Engineer: The target is the ribosomal processing cysteine protease Prp from a Bacillota bacterium: MITVSVKRDQDKRVASFSVSGHSGFAERGQDIVCAGVSAVVQTTILGLQDVLAIDCSGSQRDGQIVCSLPILEPGLRLKADILVETMLLGLTAIASSYAEYIQVLDLKEV

The starting antibody Fv, numbered sequentially along each chain, is: VH: EVQLVESGGGLVQPGGSLRLSCAASGFTVLSSHMHWVRQAPGKGLEWVGLIILRLGRTIYDPKFQDRATISADNSKNTAYLQMNSLRAEDTAVYYCARDKNGYLEYWGQGTLVTVSS VL: DIQMTQSPSSLSASVGDRVTITCRASRDIDGSLNWYQQKPGKAPKVLIYYASYLAEGVPSRFSGSGSGTDYTLTISSLQPEDFATYYCLQRDDLPFTFGQGTKVEIK

Here is the predicted structure of the unmutated complex.
Amino acid sequence: MITVSVKRDQDKRVASFSVSGHSGFAERGQDIVCAGVSAVVQTTILGLQDVLAIDCSGSQRDGQIVCSLPILEPGLRLKADILVETMLLGLTAIASSYAEYIQVLDLKEV
Amino acid sequence: EVQLVESGGGLVQPGGSLRLSCAASGFTVLSSHMHWVRQAPGKGLEWVGLIILRLGRTIYDPKFQDRATISADNSKNTAYLQMNSLRAEDTAVYYCARDKNGYLEYWGQGTLVTVSS
Amino acid sequence: DIQMTQSPSSLSASVGDRVTITCRASRDIDGSLNWYQQKPGKAPKVLIYYASYLAEGVPSRFSGSGSGTDYTLTISSLQPEDFATYYCLQRDDLPFTFGQGTKVEIK
Repeated sequence: MITVSVKRDQDKRVASFSVSGHSGFAERGQDIVCAGVSAVVQTTILGLQDVLAIDCSGSQRDGQIVCSLPILEPGLRLKADILVETMLLGLTAIASSYAEYIQVLDLKEV
Repeated sequence: EVQLVESGGGLVQPGGSLRLSCAASGFTVLSSHMHWVRQAPGKGLEWVGLIILRLGRTIYDPKFQDRATISADNSKNTAYLQMNSLRAEDTAVYYCARDKNGYLEYWGQGTLVTVSS
Repeated sequence: DIQMTQSPSSLSASVGDRVTITCRASRDIDGSLNWYQQKPGKAPKVLIYYASYLAEGVPSRFSGSGSGTDYTLTISSLQPEDFATYYCLQRDDLPFTFGQGTKVEIK
């Protein structure tokens, strides 16, 4: 199972997210759940790093991706929030279709 | 190690042109916002403009819009500032800087442009 | 364009003094302000970003504060290496604009 974990700051904005685990849907190279999750997450990271010039400080190790948003001025932060929240909508849509293979842990309210 | 090295400054006559280079190492210009900032002798800092190479987008202070061109070459990891129709008031040290996370973290040493007849 | 006005234009201070430099924007910039230090013959160096956050490797004697149109850089105990010119930069709207600078000199 792929686990997407989201941590939010006191203003309910995404402070960090992580993606770890394996879907178990199919063999490597034929796993459409892994491919879809990877595409959504990697596209978001490219938007943060290459379009917005935000250092999404994280590493990719053995099926784990960690992205933490730095302190950003309000205009830049809003753009980053749009990208990350859009990513979460996409991942949640995948999870709704493949619930045995991916979960999104997002504590929007305590 | 991140480094920025400007070059191409020198003495130019009024009405002339120069192309300044900013060679980057330790990061890619493609995944950065690259800025140009100038400083006339004994004066303050002045923002000239920037390039977002991934988008092919440039943004200028309006006072330079019609005579400055910022560009970049990804294969050389280098940004450029072309200035045309130079005047005496364009005499300055020209810096390039890397914008990351909303501030200019790394700067080059600057290159001096002197516009004199 | 957003005009940035620094005060004072220059000051003289002794090692150990508390130094305060202000920057006023011509309109609300919502904290989108950086502080830079420049020593003679050198490129500027970032000290503070987003009004109050200390850049990596910057000594804790530097601090930033403010909101809206009014911002302050404070040096709690001036050191010999802090004699320099300080600039604010607004990033709220294009074109990005610097203050005119504040020169801090040995008394």

All structures and binding effects here are computed predictions, not experimental findings.

Does heavy aspartate 99 to tryptophan make the binder less effective?

Analyst: No, it is predicted to be more effective, and becomes the reference. Either residue in this CDR-H3 position only grazes target Ala53, so the benefit may be indirect. Heavy His33 and light Tyr49 gain hydrogen bonds to the backbones of target Asp50 and Ile71, respectively, and heavy Asn101 meets target Leu72, although some light-chain packing is lost.

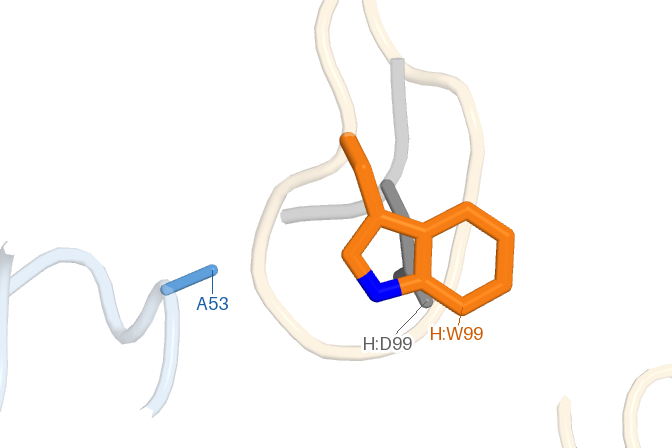
Heavy aspartate 99 to tryptophan beside target Ala53, with the old side chain gray, the new one orange and the target blue. Only one of the repeated predictions is pictured each time, with dashes for its possible hydrogen bonds; the text follows the consensus of the predictions, so the two can differ.

Engineer: Judge heavy serine 31 to glycine, heavy arginine 54 to lysine and light arginine 91 to threonine together: does binding drop?

Analyst: Yes, predicted binding drops sharply. In the reference, heavy Ser31 hydrogen-bonds to target Asp50, heavy Arg54 forms a salt bridge with that same aspartate, and light Arg91 pairs with target Glu73. Disturbing these pairings probably hurts, but the candidate has no reliable pose and no single edit can be blamed.

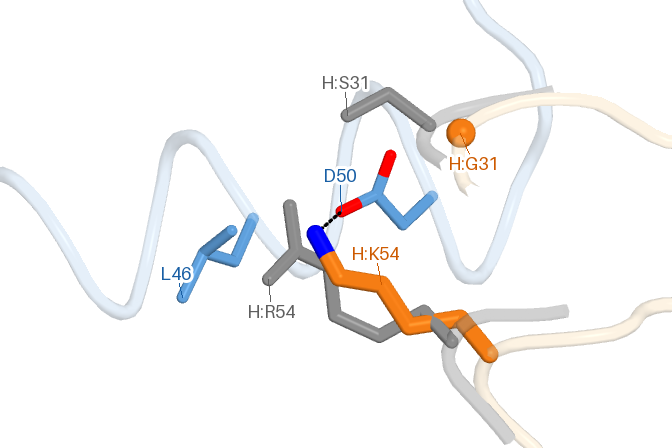
Heavy arginine 54 to lysine and serine 31 to glycine, with target Leu46 and Asp50.

Engineer: Which way does light tyrosine 50 to asparagine shift affinity?

Analyst: Downward; predicted affinity falls steeply. This CDR-L2 tyrosine rests against target Glu73 and Pro74. A small, polar asparagine presumably cannot replace the ring's broad surface, though the candidate's own placement is uncertain.

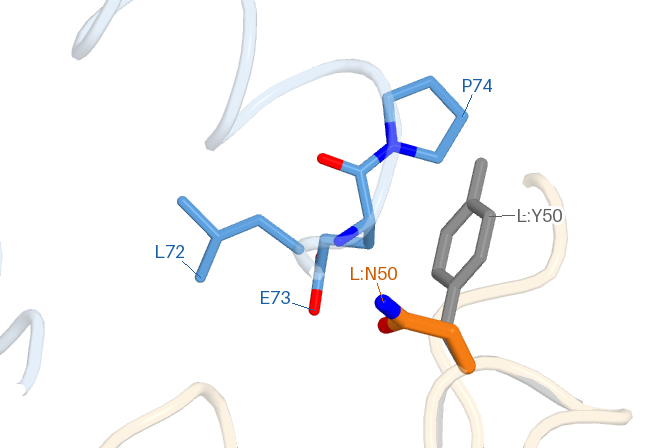
Light tyrosine 50 to asparagine, overlaid on the reference pose near target Leu72, Glu73 and Pro74.

Engineer: Where does a candidate with heavy isoleucine 52 to valine, light tyrosine 53 to methionine and light leucine 94 to aspartate stand?

Analyst: Ahead in predicted binding, so all three edits enter the reference. Light Met53 lies against target Leu72 and Glu73, where tyrosine met Ile71 and Glu73. Heavy position 52 still only brushes target Asp50, and light position 94 has no lasting contact either way. Flexible methionine may fit this loop better, but its contribution is not isolated.

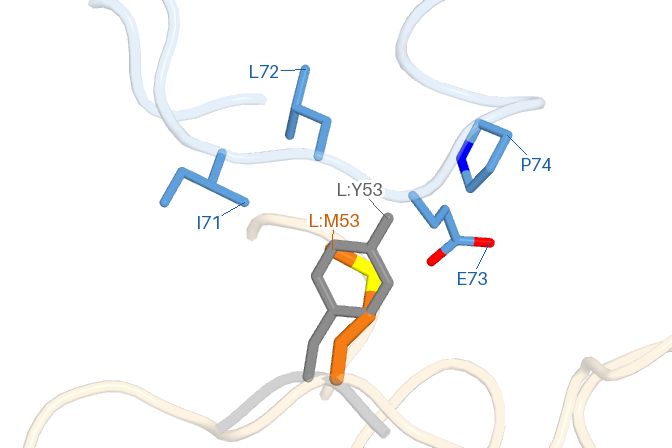
Light tyrosine 53 to methionine, with target Ile71 through Pro74.

Engineer: Does light arginine 91 to serine make the binder less effective?

Analyst: Yes, far less effective in the prediction. Short, neutral serine loses the CDR-L3 salt bridge to target Glu73. Light Met53 also leaves that glutamate, and heavy Ser31 loses its hydrogen bond to target Asp50, suggesting that the bridge steadies the wider interface.

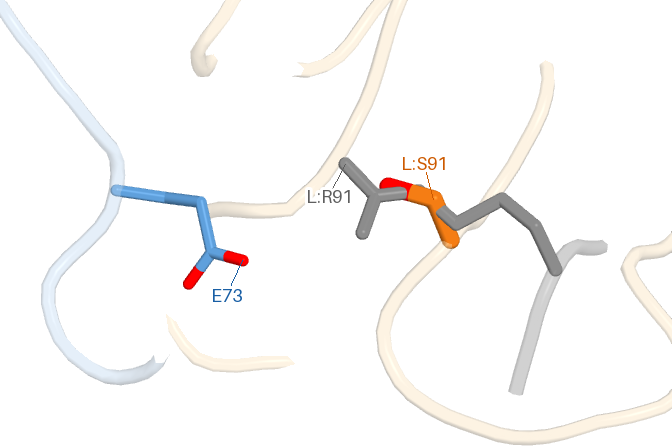
Light arginine 91 to serine, with target Glu73.

Engineer: Take three heavy edits: leucine 30 to histidine, serine 31 to arginine and tryptophan 99 to valine. Does binding drop?

Analyst: Yes, computed binding drops a long way. In the reference, heavy Leu30 and Trp99 only skim the target, while heavy Ser31 hydrogen-bonds to target Asp50. Arginine may be too bulky there despite its favorable charge, but with three edits and no dependable pose, the cause stays open.

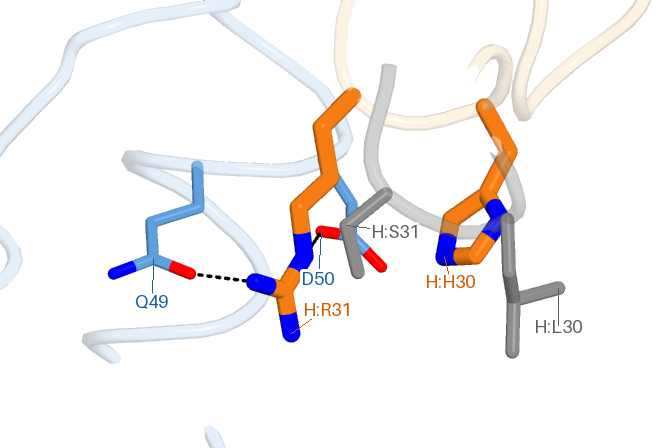
Heavy serine 31 to arginine and leucine 30 to histidine, with target Gln49 and Asp50.

Engineer: Predict the affinity shift for heavy serine 31 to asparagine, light tyrosine 50 to asparagine and light methionine 53 to valine.

Analyst: Strongly downward, the prediction says, with no trustworthy pose. The edits replace a hydrogen-bond partner of target Asp50 and residues covering target Leu72 through Pro74. Light Asn50 is already damaging alone, so it could explain the loss without the other two.

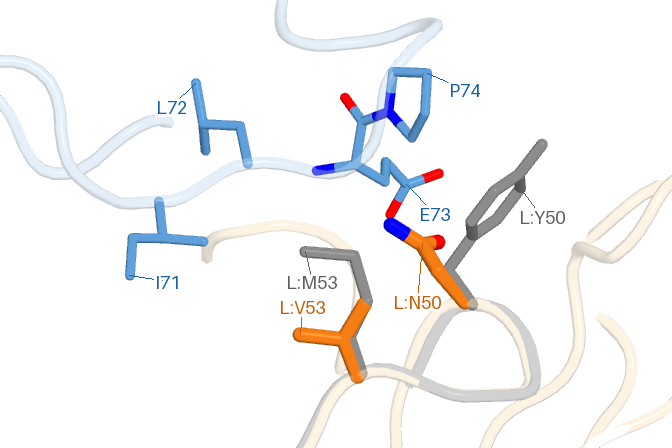
Light tyrosine 50 to asparagine and methionine 53 to valine, overlaid on the reference pose near target Ile71 through Pro74.

Engineer: Where does light arginine 91 to tyrosine stand against the reference?

Analyst: Far behind in modelled binding. Tyrosine is large but uncharged, and makes only glancing contact with target Glu73. Bulk apparently cannot substitute for the salt bridge.

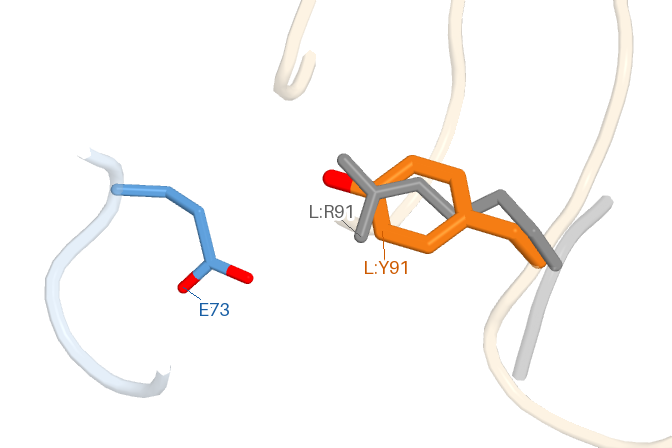
Light arginine 91 to tyrosine, with target Glu73.

Engineer: Does heavy lysine 100 to valine make the binder less effective?

Analyst: No, it is predicted to be more effective, and this candidate becomes the reference. Valine keeps the CDR-H3 packing against target Asp55 but gives up lysine's salt bridge to it, and heavy Leu55 eases away from target Val51. Those contacts do not explain the gain. Perhaps the branched valine stiffens the loop, and this particular charge pair contributes little.

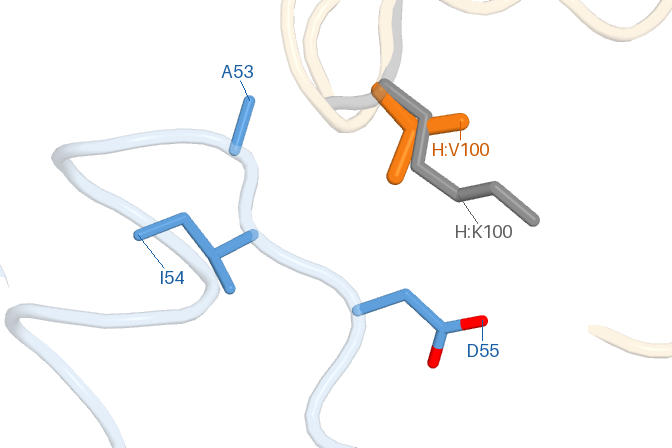
Heavy lysine 100 to valine, with target Ala53, Ile54 and Asp55.

Engineer: Judge heavy arginine 54 to aspartate: does binding drop?

Analyst: Yes, predicted binding drops severely. The CDR-H2 salt bridge gives way to a negative charge beside target Asp50, which probably repels it. Heavy residues 30 to 32 find new contacts, but heavy Ser31, heavy His33 and light Tyr49 lose hydrogen bonds to target Asp50, Val51 and Ile71, respectively.

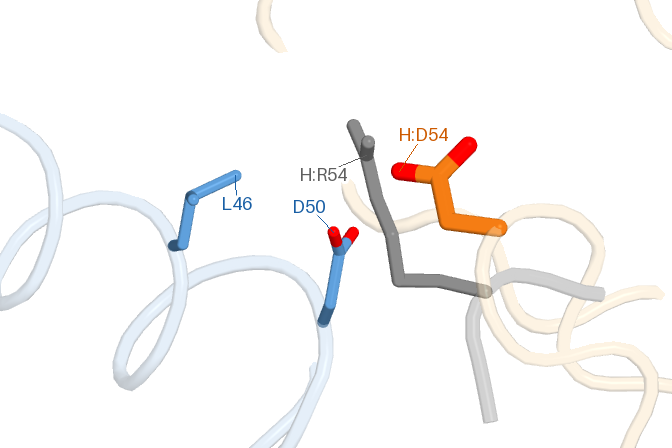
Heavy arginine 54 to aspartate, with target Leu46 and Asp50.

Engineer: Which way does light alanine 55 to methionine move affinity?

Analyst: Neither way; expected affinity is about unchanged, and the reference stays. Neither side chain engages the target consistently from this CDR-L2 position. Light Tyr49 loses its hydrogen bond to target Ile71 and light Met53 its contact with target Leu72, apparently at little cost.

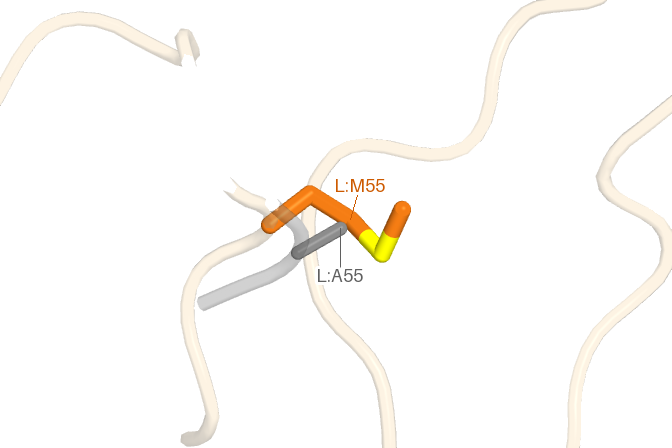
Light alanine 55 to methionine, with no target residue close enough to draw.

Engineer: Where does light arginine 91 to histidine stand?

Analyst: Behind the reference in predicted binding. Histidine is shorter and mostly neutral, and keeps no hold on target Glu73. Heavy Arg54 and Leu55 gain packing against target Leu46 and Val51, but this seemingly cannot offset losing the bridge and the hydrogen bonds to the backbones of target Val51 and Ile71.

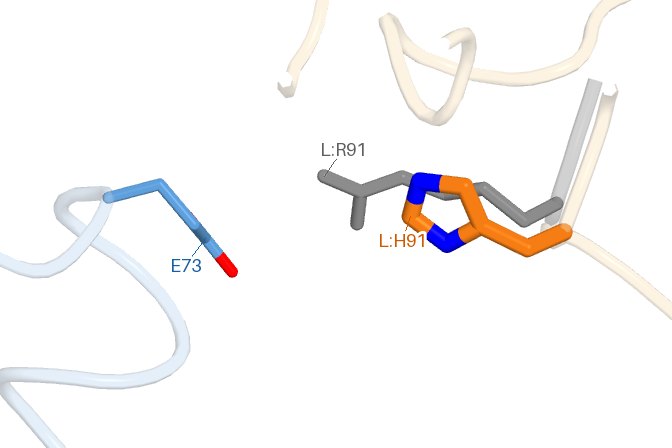
Light arginine 91 to histidine, with target Glu73.

Engineer: Does heavy leucine 55 to methionine make the binder less effective?

Analyst: No, it is modelled as about equally effective, so leucine stays. Methionine settles against target Val51, which leucine scarcely reaches, but this added hydrophobic contact brings no evident benefit.

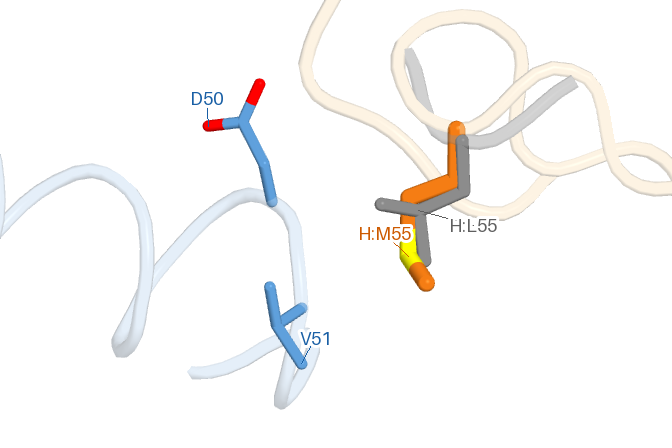
Heavy leucine 55 to methionine, with target Asp50 and Val51.

Engineer: Judge heavy valine 100 to isoleucine: does binding drop?

Analyst: No, computed binding holds steady, and valine stays. The larger isoleucine reaches target Ala53 and Ile54 as well as Asp55. Both side chains branch next to the backbone, which may matter more than the extra surface.

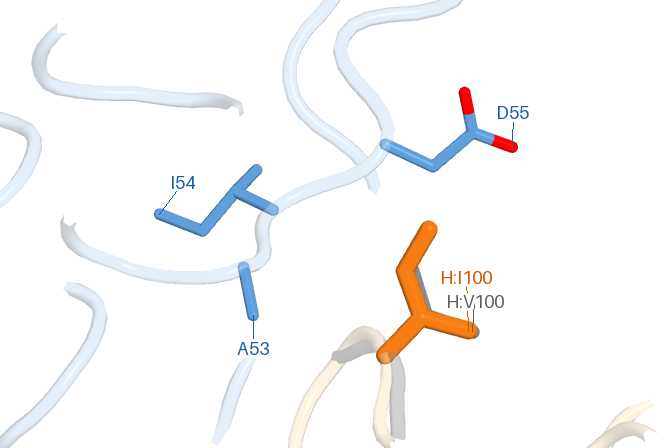
Heavy valine 100 to isoleucine, with target Ala53, Ile54 and Asp55.

Engineer: Predict the shift for heavy valine 52 to isoleucine, light tyrosine 50 to phenylalanine and light arginine 91 to leucine.

Analyst: Downward; expected affinity falls greatly, and no convincing pose emerges. Leucine cannot form the salt bridge to target Glu73, making it the likeliest cause given the other replacements there. Phenylalanine retains the ring that meets target Glu73 and Pro74, but this combination cannot show whether tyrosine's hydroxyl matters.

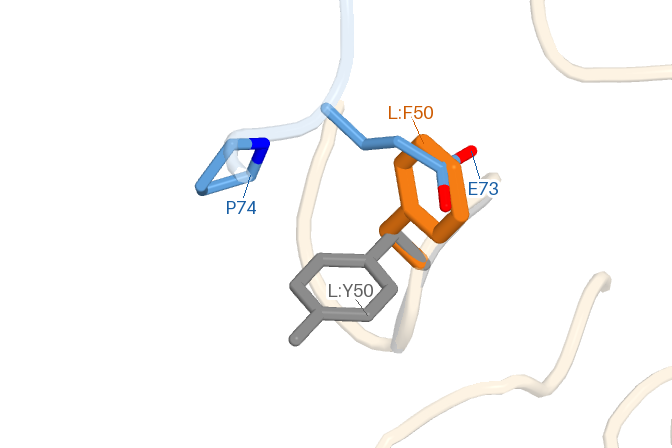
Light tyrosine 50 to phenylalanine, overlaid on the reference pose near target Glu73 and Pro74.

Engineer: Where does heavy histidine 33 to phenylalanine stand?

Analyst: Far behind the reference in predicted binding. This CDR-H1 histidine hydrogen-bonds to the backbone of target Asp50 and Val51 and rests on target Ala53. Phenylalanine has no ring nitrogens to make such bonds, a plausible cause, although the candidate cannot be placed reliably.

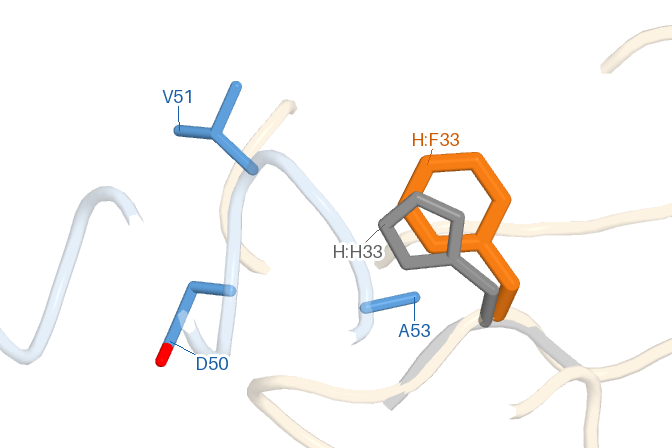
Heavy histidine 33 to phenylalanine, overlaid on the reference pose near target Asp50, Val51 and Ala53.

Engineer: With heavy Val100 now in the reference, does light arginine 91 to tyrosine make the binder less effective?

Analyst: Yes, it is predicted to be less effective, though by a smaller margin than before. Tyrosine again hardly reaches target Glu73, so the missing bridge remains the likely cause. Heavy His33 also loses its bond to target Val51, while heavy Arg54 gains contact with target Leu46.

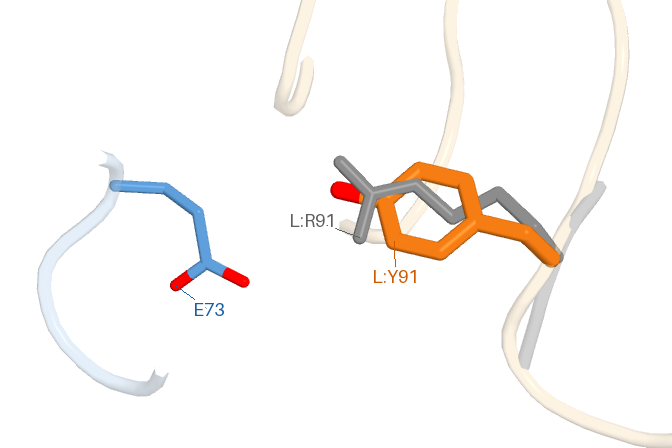
Light arginine 91 to tyrosine, beside target Glu73.

Engineer: Consider three heavy edits: valine 52 to isoleucine, leucine 55 to methionine and glutamate 105 to glutamine. Does binding drop?

Analyst: No, modelled binding holds steady, and the reference is kept. Heavy position 52 still just grazes target Asp50, and heavy position 105 has no stable contact. Heavy Met55 and Arg54 gain packing against target Val51 and Leu46, while light Tyr49 loses its bond to target Ile71. These changes seem minor or cancel out.

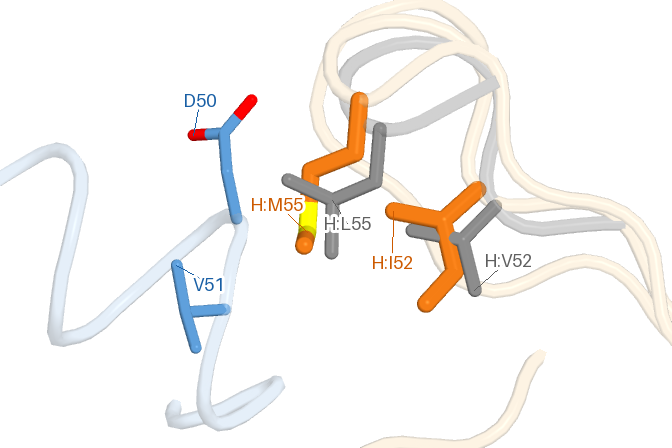
Heavy leucine 55 to methionine and valine 52 to isoleucine, with target Asp50 and Val51.

Engineer: Which design is best overall?

Analyst: The one carrying heavy Val52, Trp99 and Val100 with light Met53 and Asp94. It is predicted to bind far better than the start, with a confidently modelled interface. Its sequence is: VH: EVQLVESGGGLVQPGGSLRLSCAASGFTVLSSHMHWVRQAPGKGLEWVGLIVLRLGRTIYDPKFQDRATISADNSKNTAYLQMNSLRAEDTAVYYCARWVNGYLEYWGQGTLVTVSS VL: DIQMTQSPSSLSASVGDRVTITCRASRDIDGSLNWYQQKPGKAPKVLIYYASMLAEGVPSRFSGSGSGTDYTLTISSLQPEDFATYYCLQRDDDPFTFGQGTKVEIK

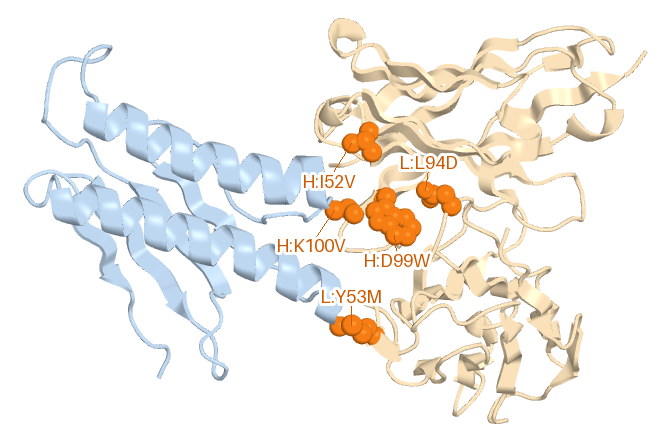
The whole final complex, with the target pale blue, the binder pale orange and side chains that differ from the start as orange spheres.

Engineer: What does this target want from a binder?

Analyst: The predictions favor arginines at heavy 54 and light 91, paired with target Asp50 on a helix and Glu73 in a loop. They also favor a hydrogen-bonding histidine at heavy 33 and tyrosine's broad ring at light 50, against target Glu73 and Pro74. Heavy Ser31, heavy Asn101 and light Met53 add contacts, though none is varied alone.

In CDR-H3, they prefer tryptophan to aspartate at heavy 99, and a branched hydrophobic residue at heavy 100, even beside the acidic target Asp55. Extra packing at heavy 55 or 100 adds little. They argue against an acid facing target Asp50, phenylalanine at heavy 33, a small polar residue at light 50, and giving up the salt bridge to target Glu73.